Researcher: The site on this Streptomyces DUF3558 domain-containing protein mixes aromatic rings with basic and acidic side chains. How does a minibinder cover the rings while satisfying both kinds of charge?

The target is: MRRHAVIMTSLALSLALTTLATGCSREKEKTSPEIPNQFCWSALEKKTVQPLMPAGNKISQDIKSFYFTDHISRTRCKLYVDGRYAFGAHAKFPRFEEDVDWSWWEKYKPDPVLAGKKAIVWDTGAASYLPCKPLPGAGPSTATRMELEIFVAGSGNRNDRKALSHLIKQFTAFAEKHLTCA

The starting binder is: NEEIIKFLEHAVDHPPSQADLLVEFLRKHLDILKKVAEETKDPDVKAFAEKLIKLIESGEPDQEVIQAIEETDDDIVEFALLEMLEVAKSQ

Modeller: All the structures and binding effects here come from computation, not measurement.

Researcher: What do K6M and E9D do in the binder's first helix?

Modeller: The mutant is predicted to bind much more weakly. Binder K6 originally pairs with target D101 and rests against W104, while binder E9 lies on target F96. The mutant cannot be placed reliably, so its contacts offer no explanation.

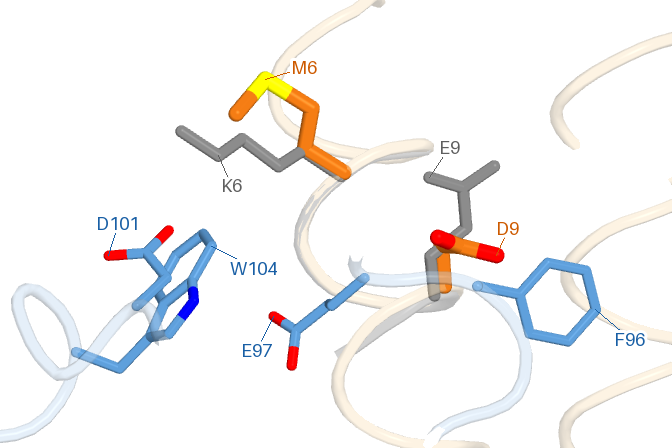
K6M and E9D are overlaid on the earlier pose near target F96, D101 and W104, with old side chains gray, new ones orange and target residues blue. Here and below, any dashes link polar atoms that lie close in one sampled model; only those that persist from model to model count as bonds in the text.

Researcher: And Q18G in the first loop, with Q63K in helix 5?

Modeller: They are predicted to be tolerated, with no gain, so the baseline stays. Glycine gives up contact with target W105 and F151, and lysine loses a glancing touch on target A153 and G154. Neither glutamine seems essential here.

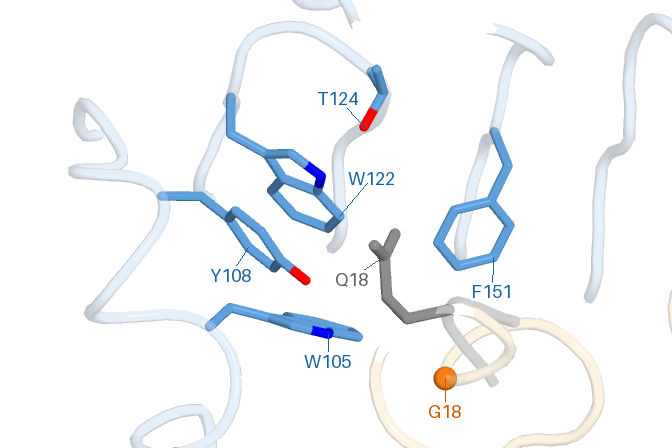
Q18G is shown beside target W105 and F151.

Researcher: What about H14K and Q18E, both in that loop?

Modeller: This is a far poorer predicted binder. Histidine hydrogen-bonds to target E97 and E149, whereas lysine reaches the backbone of target D101. Binder E18 settles against target W104, which binder F7 and H10 leave, suggesting a wider rearrangement.

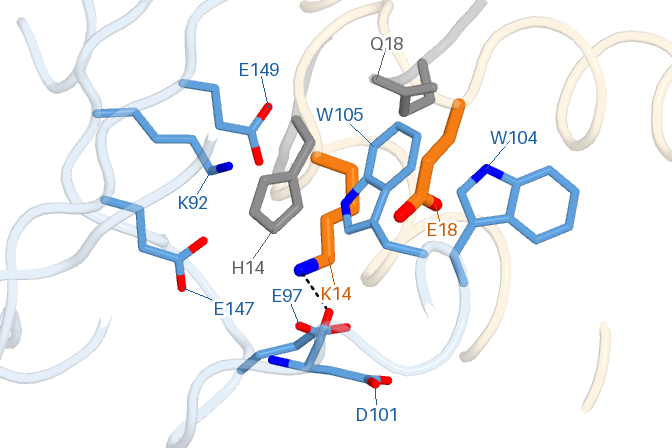
H14K and Q18E appear among target E97, D101, W104 and E149.

Researcher: D13I in helix 1, with E64I in helix 5?

Modeller: Together they are predicted to be severely damaging. Binder D13 hydrogen-bonds to the target backbone from R95 to E97, and binder E64 pairs with target R84. Isoleucine's side chain can do neither, a plausible cause, though no dependable complex emerges.

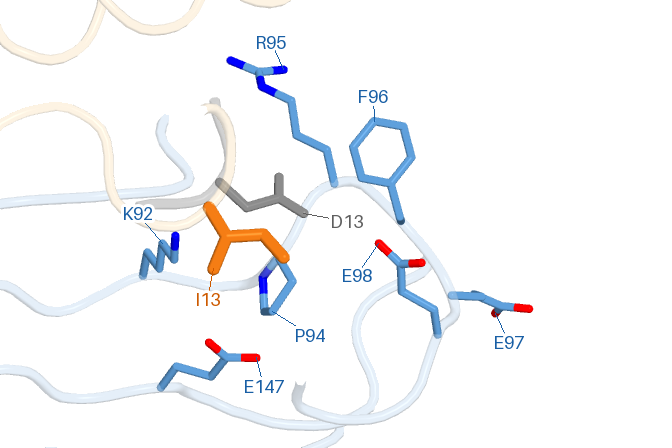
D13I is shown by target R95, F96 and E97.

Researcher: How about D13H, with E71W in helix 5?

Modeller: The mutant is predicted to bind far more weakly, and its placement is uncertain. Binder E71 only grazes the target around R84 and Y85. Histidine may fit poorly against the backbone that aspartate holds, but the bulky tryptophan could also be responsible.

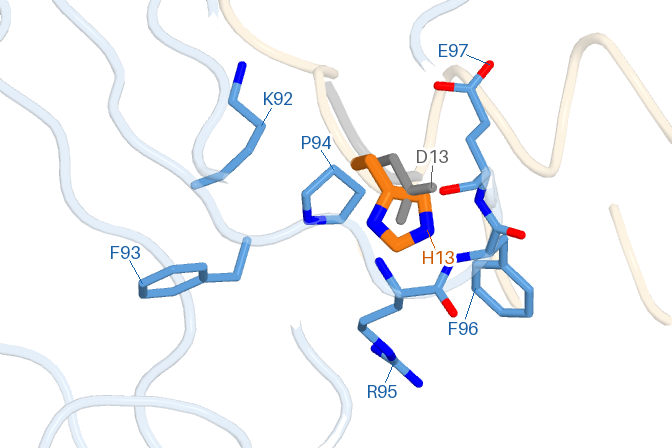
D13H is overlaid on the earlier pose beside target P94, R95 and F96.

Researcher: And D13N, with E70W in helix 5?

Modeller: This mutant is predicted to bind more tightly and becomes the baseline. Asparagine keeps hydrogen bonds to the backbone of target R95 and F96 without putting a negative charge near E97. Tryptophan gives up a salt bridge to target K78, keeps a backbone bond to it, and spreads across Y85, F151 and A153. Less repulsion and more buried nonpolar surface could both contribute.

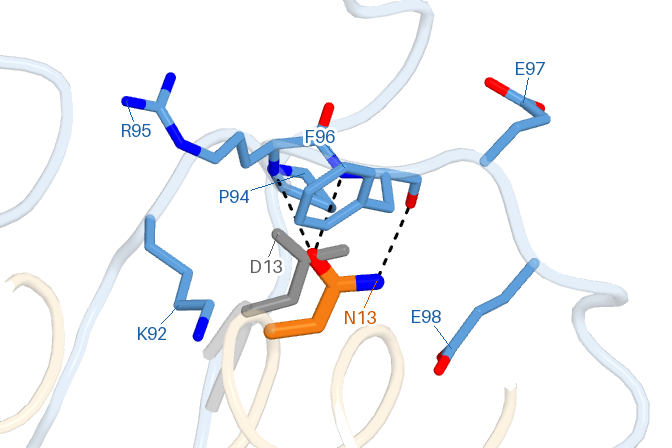
D13N appears with target K92, R95, F96 and E97.

Researcher: What of H10R in helix 1 and K54E in helix 4?

Modeller: They make a much poorer predicted binder. Histidine touches target W104 and W105 and hydrogen-bonds to E98. Arginine keeps only W104 of these, and its new salt bridge to target D101 apparently fails to compensate. Binder position 54 stays off the interface.

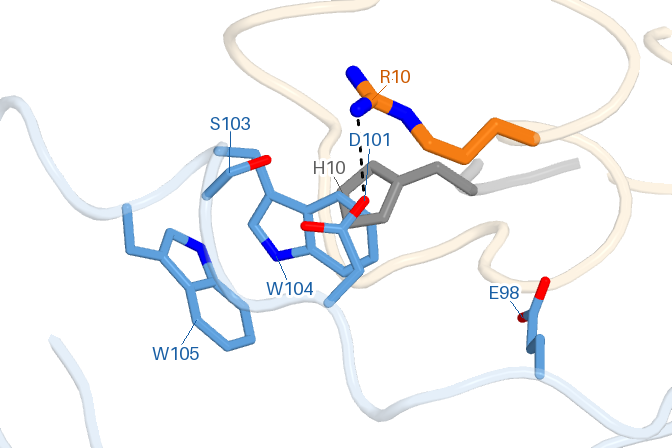
H10R is drawn with target E98, D101, W104 and W105.

Researcher: E9D, with D20W in helix 2?

Modeller: That pair is predicted to be very damaging. The shorter binder D9 no longer reaches target F96. Binder D20 pairs with target K107 and hydrogen-bonds to Y108, whereas tryptophan merely brushes Y108 and G154. Either loss could matter.

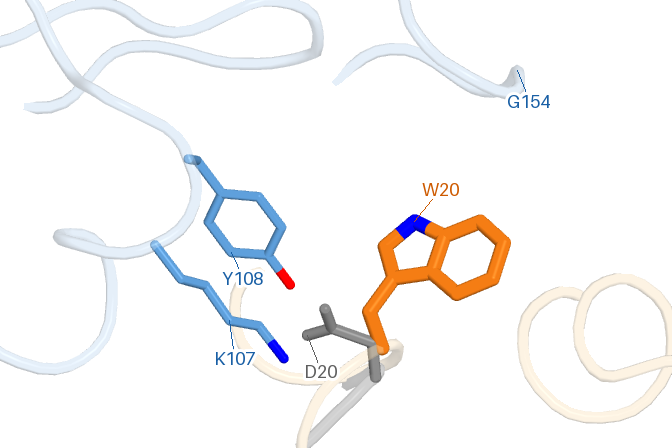
D20W is shown near target K107, Y108 and G154.

Researcher: What happens with H10F and Q18M?

Modeller: The mutant is predicted to bind more weakly. Phenylalanine still lies against target W104 and W105 but cannot hydrogen-bond to E98, and methionine loses glutamine's contact with W105. Binder D20 also parts from target K107, so lost polar contacts may be the cost.

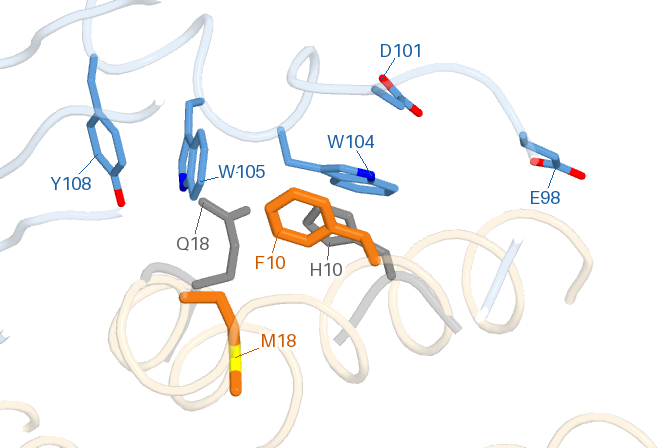
H10F and Q18M appear beside target E98, W104 and W105.

Researcher: And E9Q, with E78K in helix 6?

Modeller: The result is a poorer predicted binder. Binder E78 forms salt bridges with target R74 and R95, while lysine brings a positive charge near R74 and probably repels it. Binder Q9 also loses touch with target F96.

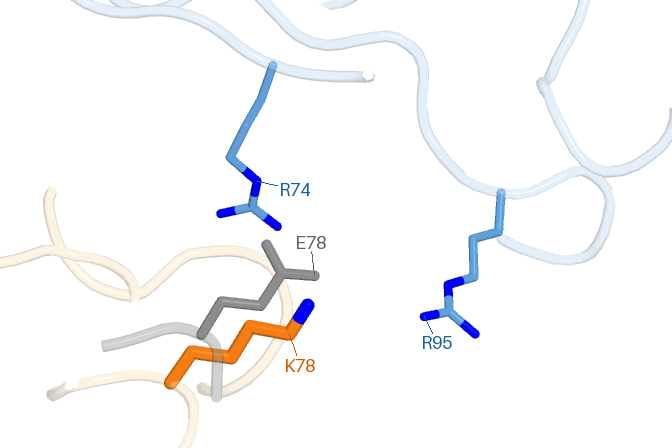
E78K is drawn with target R74 and R95.

Researcher: K51L in helix 4, with D75S in helix 6?

Modeller: These are predicted to be highly damaging. Binder K51 has no lasting target contact, but binder D75 bridges to target K64 and R74. Losing that charge is the likelier cause, although the mutant has no trustworthy bound structure.

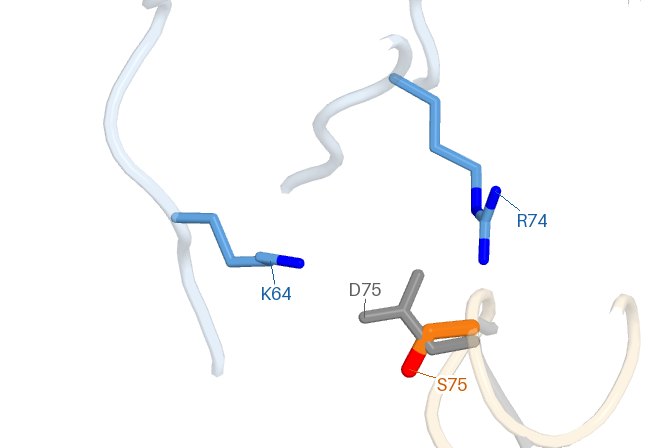
D75S is overlaid on the earlier pose near target K64 and R74.

Researcher: How do Q18N and W70F fare?

Modeller: The mutant is predicted to bind much more weakly. Phenylalanine keeps target Y85 and F151 but misses A153, and asparagine loses target W105. Both side chains shrink, perhaps leaving the surface less well filled. The salt bridge from binder D20 to target K107 goes too.

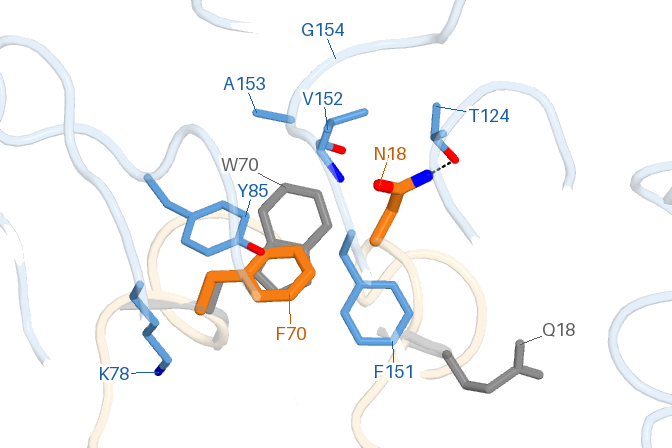
W70F and Q18N are shown with target Y85, F151 and A153.

Researcher: N13Q, with P16G in the first loop?

Modeller: They are predicted to be tolerated, leaving the baseline unchanged. Glutamine keeps a backbone bond to target K92 and contact with F96, but drops asparagine's bonds to the target backbone. Glycine loses proline's seat on target H90 and F151. New contacts, including binder D73 with target K64, may compensate.

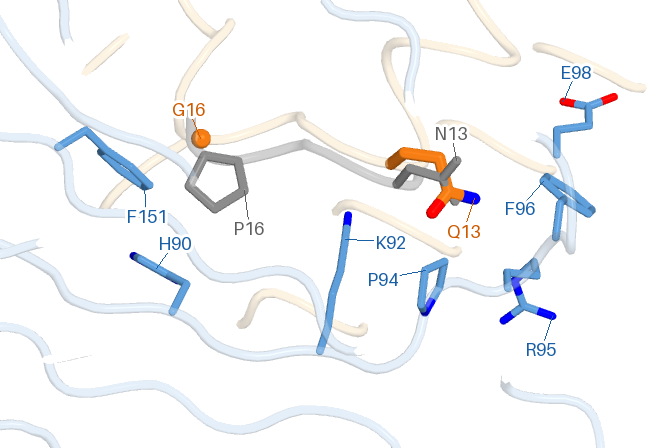
N13Q and P16G appear near target H90, K92, F96 and F151.

Researcher: What about N13A and E78M?

Modeller: This combination is predicted to be damaging. Alanine retains only the backbone bond to target K92. Methionine just skims target R74, forfeiting the salt bridges to R74 and R95. Both remove polar contacts, so neither can be singled out.

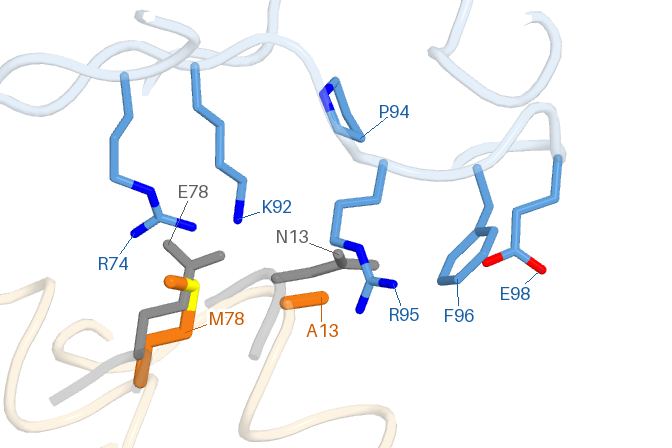
N13A and E78M are drawn with target R74, K92 and R95.

Researcher: E64M and Q67K, both in helix 5?

Modeller: The mutant is predicted to bind about as tightly, and the baseline stays. Binder E64's salt bridge to target R84 disappears, as do binder Q67's contacts with target R84 and Y85. Neither replacement engages the target, so those contacts seem dispensable.

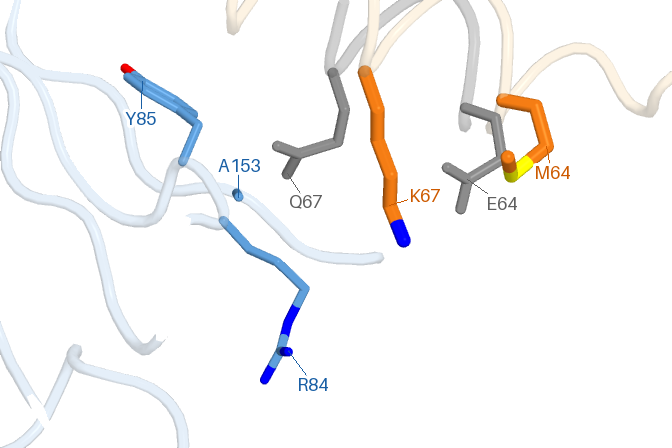
Q67K and E64M are shown near target R84 and Y85.

Researcher: And P16G with K51E?

Modeller: They are predicted to be advantageous, and both join the baseline. Glycine leaves target H90 and only grazes F151, while binder position 51 remains off the interface. Elsewhere, binder Q67 and E71 gain bonds to target R84. Loop flexibility or overall charge might help, but the mutated residues' contacts do not explain the gain.

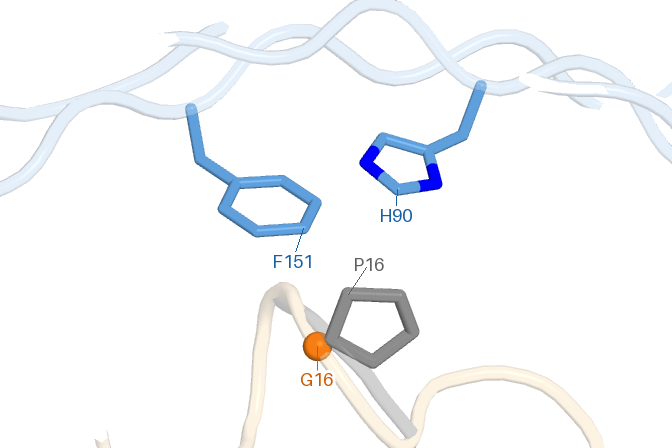
P16G appears beside target H90 and F151.

Researcher: E71D, with L82F in helix 6?

Modeller: That gives a far poorer predicted binder. Binder E71 now lies against target Y80 and Y85 and pairs with R84, whereas aspartate keeps only a bond to the Y85 backbone. Phenylalanine touches target R95 as leucine does, so the acid's shorter reach is the likelier problem.

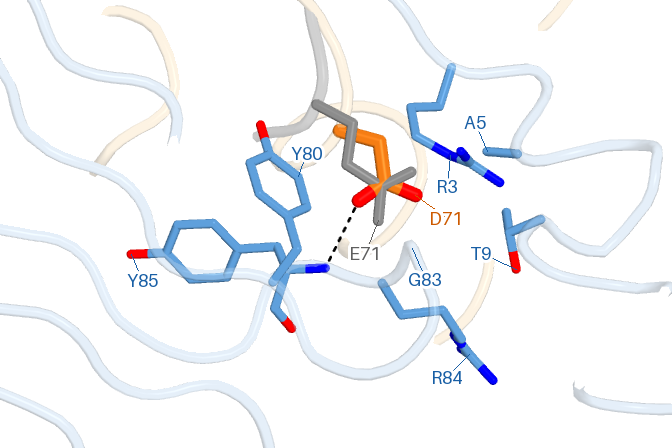
E71D is drawn with target Y80, R84 and Y85.

Researcher: Which design is best overall?

Modeller: The one carrying D13N, P16G, K51E and E70W, which has a confidently modelled interface and is predicted to bind far more tightly than the start.

Its sequence is: NEEIIKFLEHAVNHPGSQADLLVEFLRKHLDILKKVAEETKDPDVKAFAEELIKLIESGEPDQEVIQAIWETDDDIVEFALLEMLEVAKSQ

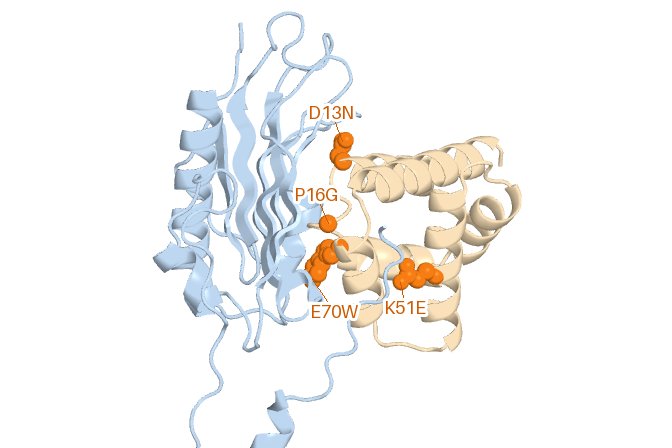
The final complex shows the target in pale blue, the binder in pale orange and the mutated side chains as orange spheres.

Researcher: What does this target want from a binder?

Modeller: The predictions favor tryptophan at binder position 70, covering target Y85, F151 and A153, and a neutral amide at binder 13, beside the target's F96 loop. They favor histidines at binder 10 and 14, against the target's tryptophans, with the latter also bonding to target E147 and E149.

Acids suit the basic patches: binder D20 meets target K107, binder E71 meets R84, and binder D74, D75 and E78 face target K64, R74, R76, K78 and R95. Binder E9 is worth keeping against target F96, while binder 64 and 67 look more forgiving.

The predictions disfavor removing or reversing the charge at binder 20, 75 or 78, shortening 9, 70 or 71, and putting isoleucine, histidine or alanine at 13. Since the mutations come in pairs, each single-position preference remains an inference.